# Fitting a minibinder to a methionine patch on a putative autolysin regulator

The site on this putative autolysin regulatory protein from Lactobacillaceae poses a mixed chemical problem. Flexible, greasy methionines lie among tyrosines, charged side chains and exposed loop backbone, so a binder must cover nonpolar surface without stranding the polar groups beside it.

The target sequence is MSGLDNQMDSLFPQIDKDKTVENCKHFLGSVFPRMLRISGLTSANYDAMIADLKSPTMDGMPKSPTTLNNADTTIVRRAYAQQIVKRTVEAIGRCNNVGKELLSMRYLDNYTDTMCYMSIGYSRSHYFDHIKPGALLQFADAYLLDDLHIYKSDSNQTQSGL

The starting design, an 88-residue helical minibinder, is NDGRMTPEEFLEALKELLLAFAEQFGATDRMKAALPEIEKPGATADFKKKARKLIRLIGEFAAEFGSPALERAFEFAKAKMEEMAKKA

The two are predicted to dock like this:
Amino acid sequence: MSGLDNQMDSLFPQIDKDKTVENCKHFLGSVFPRMLRISGLTSANYDAMIADLKSPTMDGMPKSPTTLNNADTTIVRRAYAQQIVKRTVEAIGRCNNVGKELLSMRYLDNYTDTMCYMSIGYSRSHYFDHIKPGALLQFADAYLLDDLHIYKSDSNQTQSGL
Amino acid sequence: NDGRMTPEEFLEALKELLLAFAEQFGATDRMKAALPEIEKPGATADFKKKARKLIRLIGEFAAEFGSPALERAFEFAKAKMEEMAKKA
């Protein structure tokens, strides 16, 4: 009994939910839009990626640039930004139905939070207290390029200077 | 009660959308002039009539400013009001 619990705690440490939610909001609200701009994706390419969100057969990342063969930081940054955009869209697509709808509206289509909770039919307080935090935690679980969780064991109140 | 939106909360959300878009497009004075006429005690007390008037204002702003966000808000608010009207 205790051996299995210890293994689960080692692999899945306790999450600081509030800090994780804040980190996800920062990522989706600030990092993602900047990565989308850096990515060089056209509106058509981005719209196609979002349309594939509704298809379970999305076949991975967009085709890599044909001439990525040097240390040019601009080309590397663009390729990395495209990966972030793709994995973000995929992670939103793996949330439950409510979370997928909410995060797609809020962060992919840039609806306001008010329009989001009107769409899914929840009060403002229930949306902010429960629905949106729950969707953001599901997003963190599904996001593959980085661990967006903040763990209680690693959580400290002091922000690093960096 | 599962935290579902009430009709009164729906009206407040519509007003918030109108004010936010009015501010974005420099039409705040027009919106502030229009809201008291909709909310007058003698003008209408019916939820459906108030919602319809607010949605009409969103549609007028959408037509005037051509914003995709206003167009989405208008179509969404209209569909949602129709859903709530069927439940009443």
């Amino acid at each position: 009994m205790s051996g299995l619990d210890n293994q689960m705690d080692s692999l899945f440490p306790q999450i600081d939910k509030d800090k994780t939610v804040e980190n996800c909001k920062h990522f989706l609200g600030s990092v993602f839009p900047r990565m989308l701009r850096i990515s060089g994706l056209t509106s058509a390419n981005y719209d196609a990626m979002i349309a594939d969100l509704k298809s379970p057969t999305m076949d991975g990342m967009p085709k890599s640039p044909t001439t990525l063969n040097n240390a040019d930081t601009t080309i590397v940054r663009r390729a990395y930004a495209q990966q972030i955009v793709k994995r973000t869209v995929e992670a939103i697509g793996r949330c439950n139905n409510v979370g997928k709808e909410l995060l797609s509206m809020r962060y992919l289509d840039n609806y306001t939070d008010t329009m989001c909770y009107m769409s899914i039919g929840y009060s403002r307080s229930h949306y902010f207290d429960h629905i949106k935090p729950g969707a953001l935690l599901q997003f963190a679980d599904a996001y593959l390029l980085d661990d967006l969780h903040i763990y209680k064991s690693d959580s400290n109140q002091t922000q690093s200077g960096l | 009660n599962d935290g579902r939106m009430t009709p009164e909360e729906f009206l407040e959300a519509l007003k918030e959308l109108l004010l936010a878009f009015a501010e974005q497009f420099g039409a705040t004075d027009r919106m502030k002039a229009a809201l008291p006429e909709i909310e007058k005690p003698g003008a209408t007390a019916d939820f459906k009539k108030k919602a319809r008037k607010l949605i009409r204002l969103i549609g007028e702003f959408a037509a005037e400013f051509g914003s995709p966000a206003l167009e989405r808000a208008f179509e969404f608010a209209k569909a949602k009001m129709e859903e709530m009207a069927k439940k009443a």

All structures here are computed, as is every judgment that binding rises, falls or holds. Each variant is built on the best design so far, the template, and compared with it.

## The first helix and the N-terminal loop

We begin with Leu14Ile/Glu16Ser in the binder's first helix, where Leu14 packs against target Met118 and Glu16 forms a salt bridge with target Arg124. The pair gives a lower predicted affinity. Ile14 only grazes Met118, and Ser16 brushes target Thr114 with no salt bridge. Either loss could be responsible.

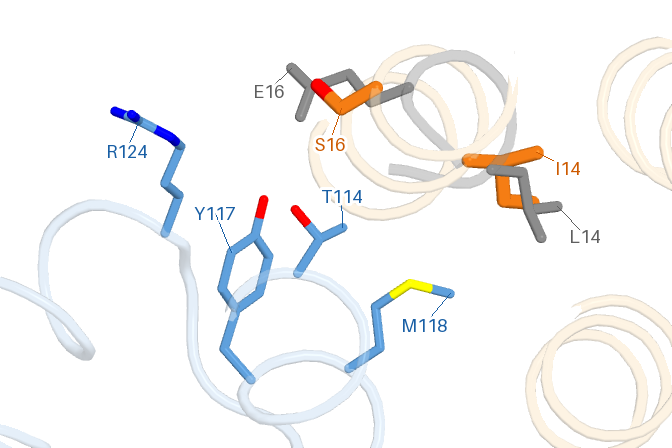
Leu14Ile/Glu16Ser beside target Thr114, Tyr117, Met118 and Arg124, with old side chains gray, new ones orange and target residues blue. In every panel, a dashed line is a polar contact in that particular model; the discussion ignores those that don't recur across predictions.

Gly3Met adds a side chain in the N-terminal loop, where the glycine makes a backbone hydrogen bond to target Ser123. Should the binder carry it, affinity is expected to fall. The bond survives and Met3 reaches target Tyr122 and His126, but binder Met5 loses its packing on Tyr122. The newcomer may simply displace a better contact.

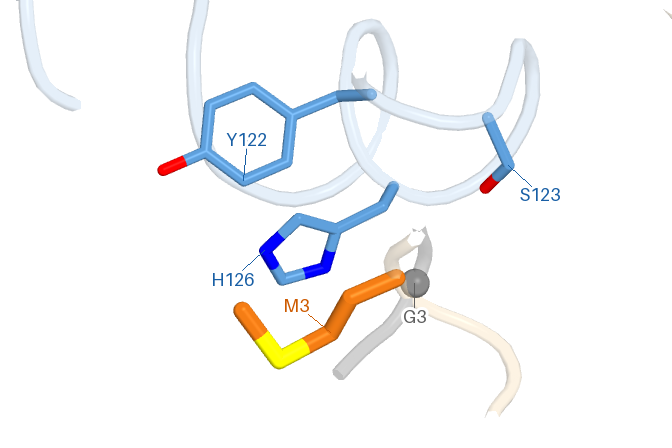
Gly3Met with target Tyr122, Ser123 and His126.

Arg4Val replaces a residue that packs on target Tyr122 and hydrogen-bonds to the backbone of target Ile120. The predicted result is a setback. Valine only skims target Gly121, Tyr122 and Ser123, and although binder Lys80 gains contact with Met118, that apparently cannot replace arginine's reach and hydrogen bond.

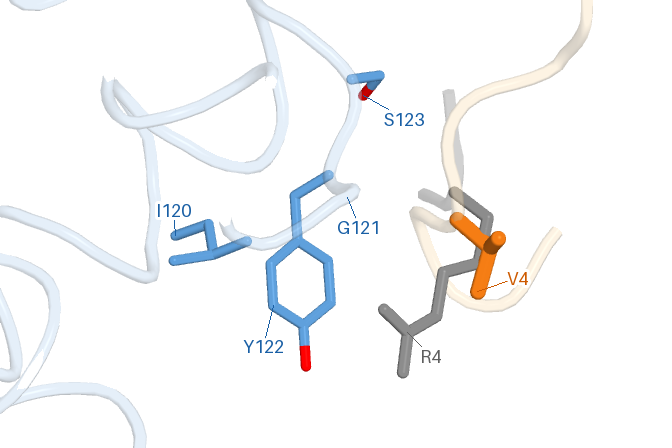
Arg4Val with target Ile120, Gly121, Tyr122 and Ser123.

## Around Met115 and Met118

Phe10Tyr/Ala73Phe alters a first-helix ring resting on target Met118 and a fourth-helix alanine lying just within reach of target Met115. The model says this weakens the interface. No reliable pose emerges, so a buried hydroxyl or an oversized ring is only a guess at the cause.

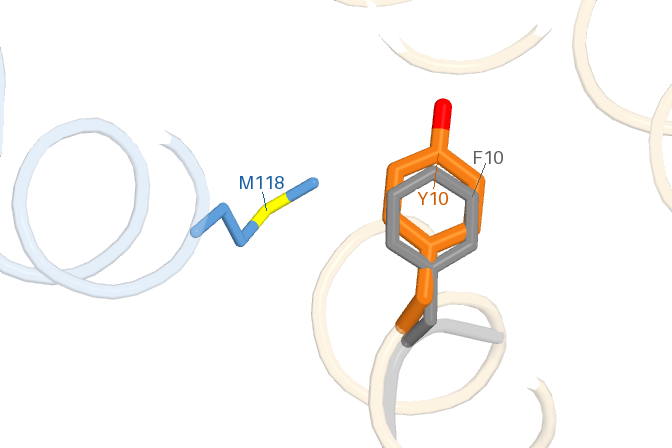
Phe10Tyr and target Met118.

Phe10Val/Arg72Tyr shrinks that same phenylalanine and replaces a fourth-helix arginine, which packs on target Tyr111 and hydrogen-bonds to it and to the backbone of target Asp109. Against the template, this is predicted to be a far poorer binder. The complex cannot be modelled with confidence, and the mutations cannot be separated, though each removes a side chain that held the target.

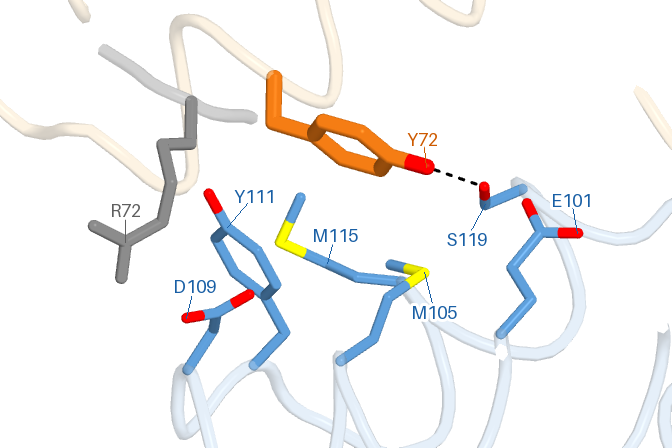
Arg72Tyr among target Glu101, Met105, Asp109, Tyr111, Met115 and Ser119.

Glu16Ala/Ala73Gly removes the carboxylate paired with target Arg124 and the methyl group near target Met115. With both introduced, computed affinity is compromised, and the pose is uncertain. A missing salt bridge would fit the result with Ser16, but glycine could also loosen the fourth helix.

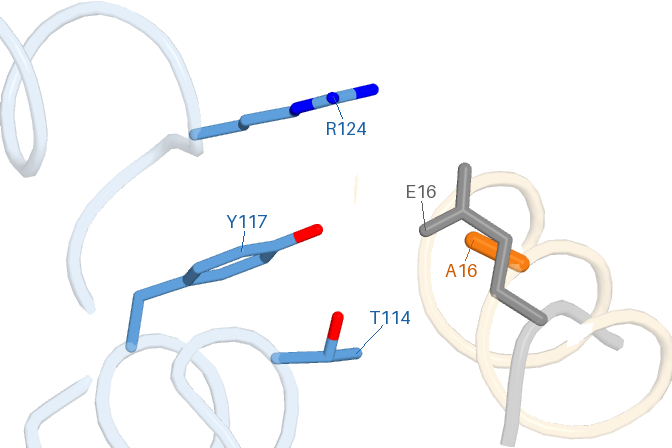
Glu16Ala with target Thr114, Tyr117 and Arg124.

In Met5Gln/Lys80Tyr, the original methionine lies against target Tyr117, Met118 and Tyr122 and bonds backbone to backbone with Gly121, while the fourth-helix lysine hydrogen-bonds to the backbone of target Ser119. If the binder carries both mutations, its affinity is predicted to drop sharply. There is no dependable pose to inspect. A polar amide seems ill suited to Met5's greasy niche, but Tyr80 may share the blame.

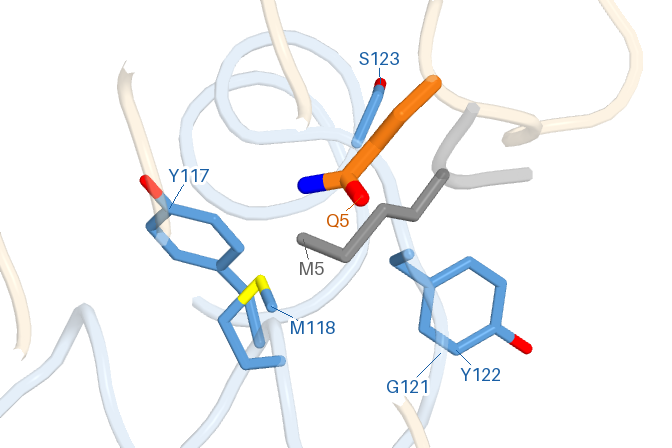
Met5Gln with target Tyr117, Met118, Gly121, Tyr122 and Ser123.

## The third helix and the N-terminus

Phe61Leu falls in the binder's third helix, at a position with no steady target contact. The predicted result is a large improvement, and this variant becomes the template. Leu61 makes no steady contact either, and binder Leu17 even loses its packing on target Met118, so the contacts do not explain the gain. Perhaps leucine lets the binder's own helices settle better.

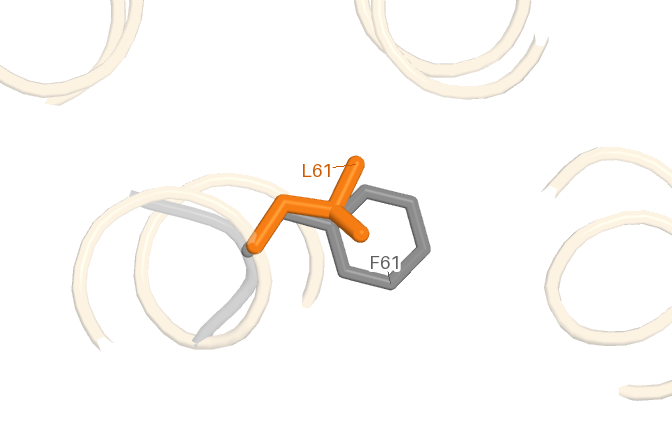
Phe61Leu, with the old binder laid onto the new pose and no target residue near enough to draw.

Asp2Tyr changes a loop residue that, in this template, only grazes target His126. The model leaves the strength of the interface about the same. Tyrosine does pack on the histidine, but such a peripheral contact seems worth little, and Asp2 stays.

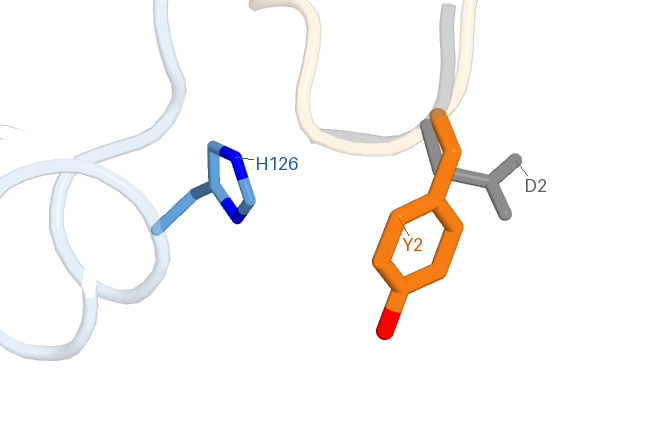
Asp2Tyr and target His126.

## The hydrophobic centre and its Tyr111 flank

Phe76Ile replaces a fourth-helix ring lying across target Met115, Met118 and Ser119. Relative to the template, binding is predicted to be essentially unchanged. Isoleucine packs on Tyr111, Met115 and Ser119. Binder Leu17 and Lys80 take up contact with Met118 as Ala13 loses it, while Arg72 gives up its bond to target Asp109 and Lys80 leaves Ser119. The exchanges appear to cancel, and Phe76 is kept.

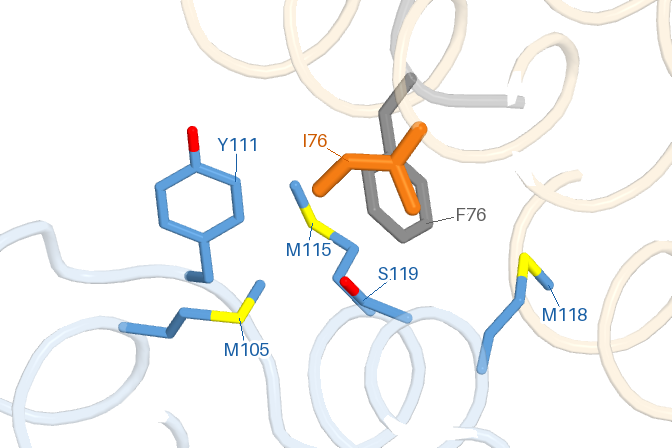
Phe76Ile among target Met105, Tyr111, Met115, Met118 and Ser119.

Leu14Lys puts a charge where leucine meets target Met118. It gives a severely reduced predicted affinity and no trustworthy pose. The likely cost is that of burying an ammonium group in nonpolar surroundings.

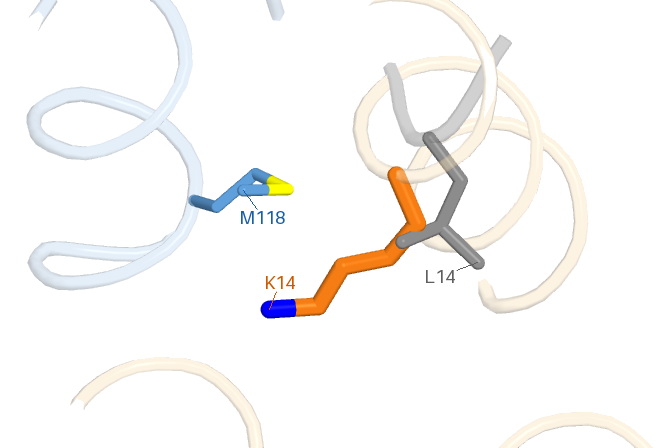
Leu14Lys and target Met118.

Leu17Val shortens a first-helix side chain that packs on target Thr114 and Met115. Should the binder carry it, affinity is expected to decline. Valine retains only Thr114, and binder Arg4 loses its bond to target Ile120. Reaching Met115 seems to require leucine's length.

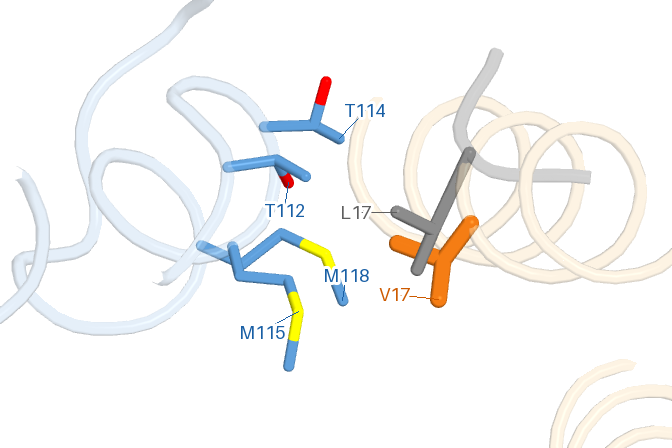
Leu17Val with target Thr112, Thr114, Met115 and Met118.

Arg72Tyr now appears alone, replacing the arginine that bonds to the backbone of target Asp109 and lies against Tyr111. In the prediction, this is a step back. Tyrosine loses the hydrogen bond and scarcely meets Tyr111, suggesting that this edge suits a long, flexible donor better than a rigid ring.

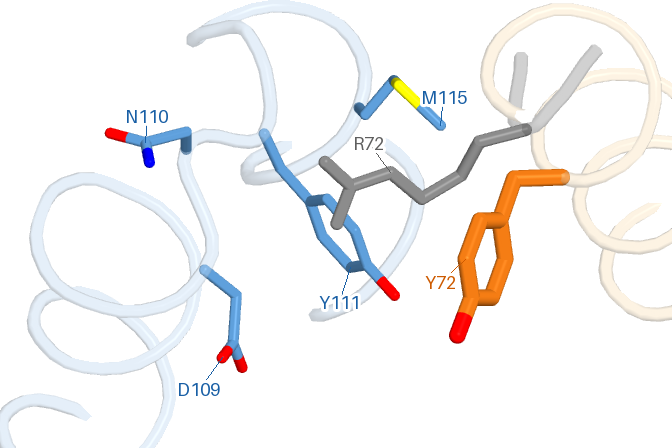
Arg72Tyr with target Asp109, Asn110, Tyr111 and Met115.

Leu17Ala cuts the leucine on target Thr114 and Met115 down to a methyl group. The model says this greatly weakens the interface, and it finds no convincing pose. Leucine, valine and alanine rank in order of size, as expected if this position must fill space.

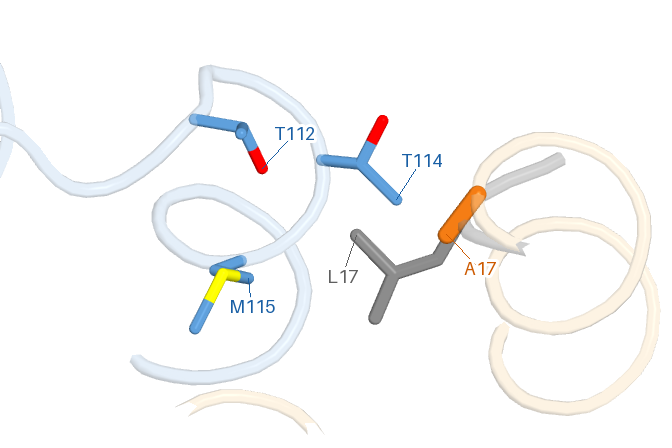
Leu17Ala laid onto the template's pose, with target Thr112, Thr114 and Met115.

## The rim and the outer surface

Glu9Asp/Lys80Gln changes a first-helix glutamate that brushes target Ser123 and the lysine that now packs on target Ser119. Against the template, this is predicted to be a better binder, so both mutations are carried forward alongside Leu61. Asp9 packs on Ser123 and Gln80 on Met118, while binder Glu16 gains packing on target Thr114 and binder Phe21 on target Met115. The whole face may seat more closely, though neither mutation can be credited alone.

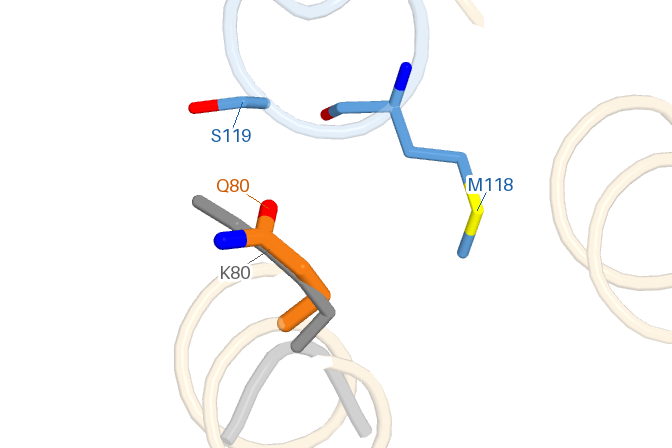
Lys80Gln with target Met118 and Ser119.

Asp2Asn neutralizes a residue in glancing contact with target Tyr122 and His126. Predicted affinity is conserved. Asparagine makes the same faint contacts, so charge seems unimportant here, and the template stands.

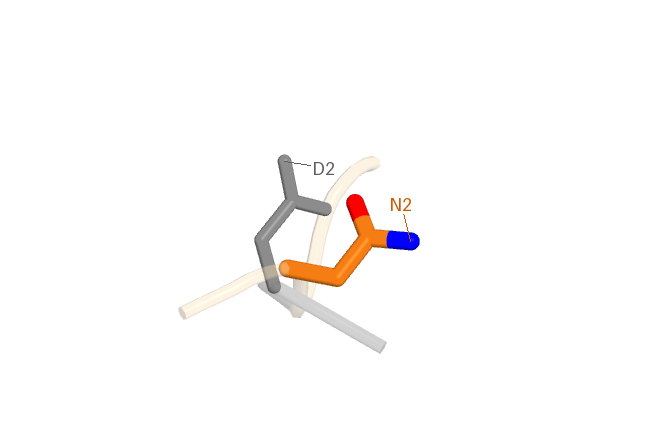
Asp2Asn, with no target residue close enough to draw.

Pro36Glu lies in the second helix, without steady contact with the target. With this mutation, affinity is expected to hold level. Glutamate also stays clear of the interface, which probably explains the indifference, and it is not adopted.

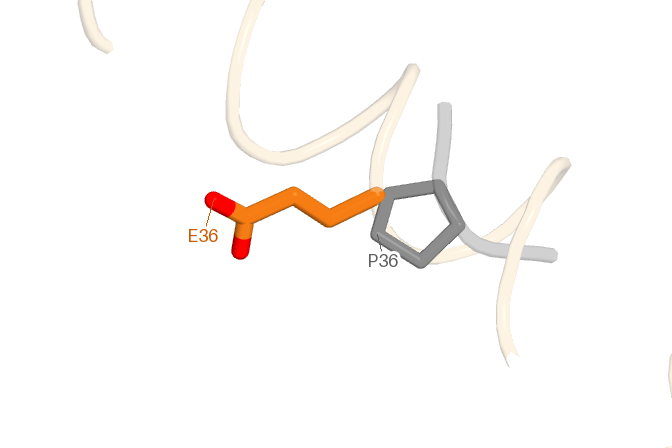
Pro36Glu, with no target residue close enough to draw.

Gly3Asp/Phe76Arg puts charges in place of the glycine bonded to target Ser123 and the ring covering target Met115, Met118 and Ser119. The predicted result is a major setback. Asp3 keeps the backbone bond and packs on His126. Arg76 forms a salt bridge with target Glu101 and packs on Met105 and Ser119, but leaves Met115 and Met118. Binder Ala73 and Ala77 pick up contact with those methionines while Leu14 and Phe21 lose it, and Arg72 trades its bond to Asp109 for one to Tyr111. A salt bridge is probably poor payment for disrupted hydrophobic packing, although Asp3 may also contribute.

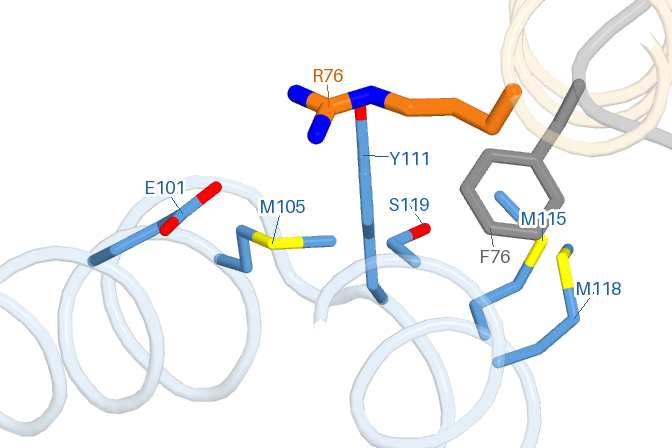
Phe76Arg among target Glu101, Met105, Tyr111, Met115, Met118 and Ser119.

## The assembled interface

The best design carries Glu9Asp/Phe61Leu/Lys80Gln. It has a confidently modelled interface and is predicted to bind far better than the starting design.

Its sequence is NDGRMTPEDFLEALKELLLAFAEQFGATDRMKAALPEIEKPGATADFKKKARKLIRLIGELAAEFGSPALERAFEFAKAQMEEMAKKA

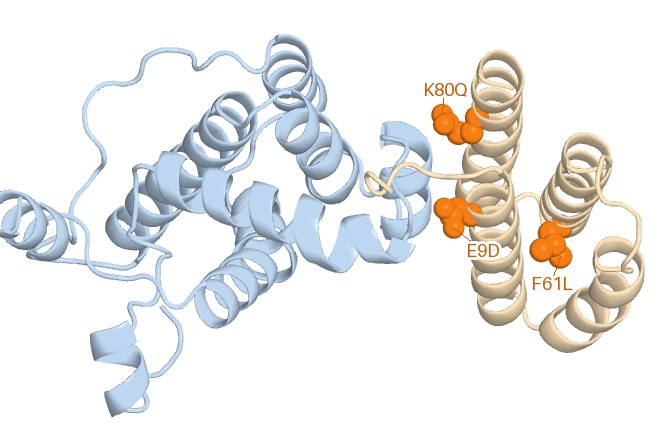
The final complex, with the target pale blue, the binder pale orange and the side chains that differ from the start as orange spheres.

The predictions favor a close nonpolar cover over target Met115 and Met118, supplied by binder Met5, Phe10, Ala13, Leu14, Leu17, Phe21 and Phe76. Position 17 needs leucine's reach, position 14 fares best as leucine, and position 76 accepts phenylalanine or isoleucine.

Around that centre, they favor long polar side chains that find specific partners: Arg4 at the target's Ile120 backbone and Tyr122, Glu16 at Arg124, Thr114 and Tyr117, and Arg72 at Tyr111 and the backbone of Asp109 and Asn110. Gly3 and Met5 pair through their backbones with target Ser123 and Gly121, and neither variant that replaced the glycine did well. Asp9 and Gln80 are favored as a pair, and leucine is strongly preferred to phenylalanine at 61, away from the interface. Positions 2 and 36 tolerate the changes tried.

The models argue against placing charge on the methionine patch, shortening the side chains that cover it, and giving up the rim's hydrogen bonds and salt bridge.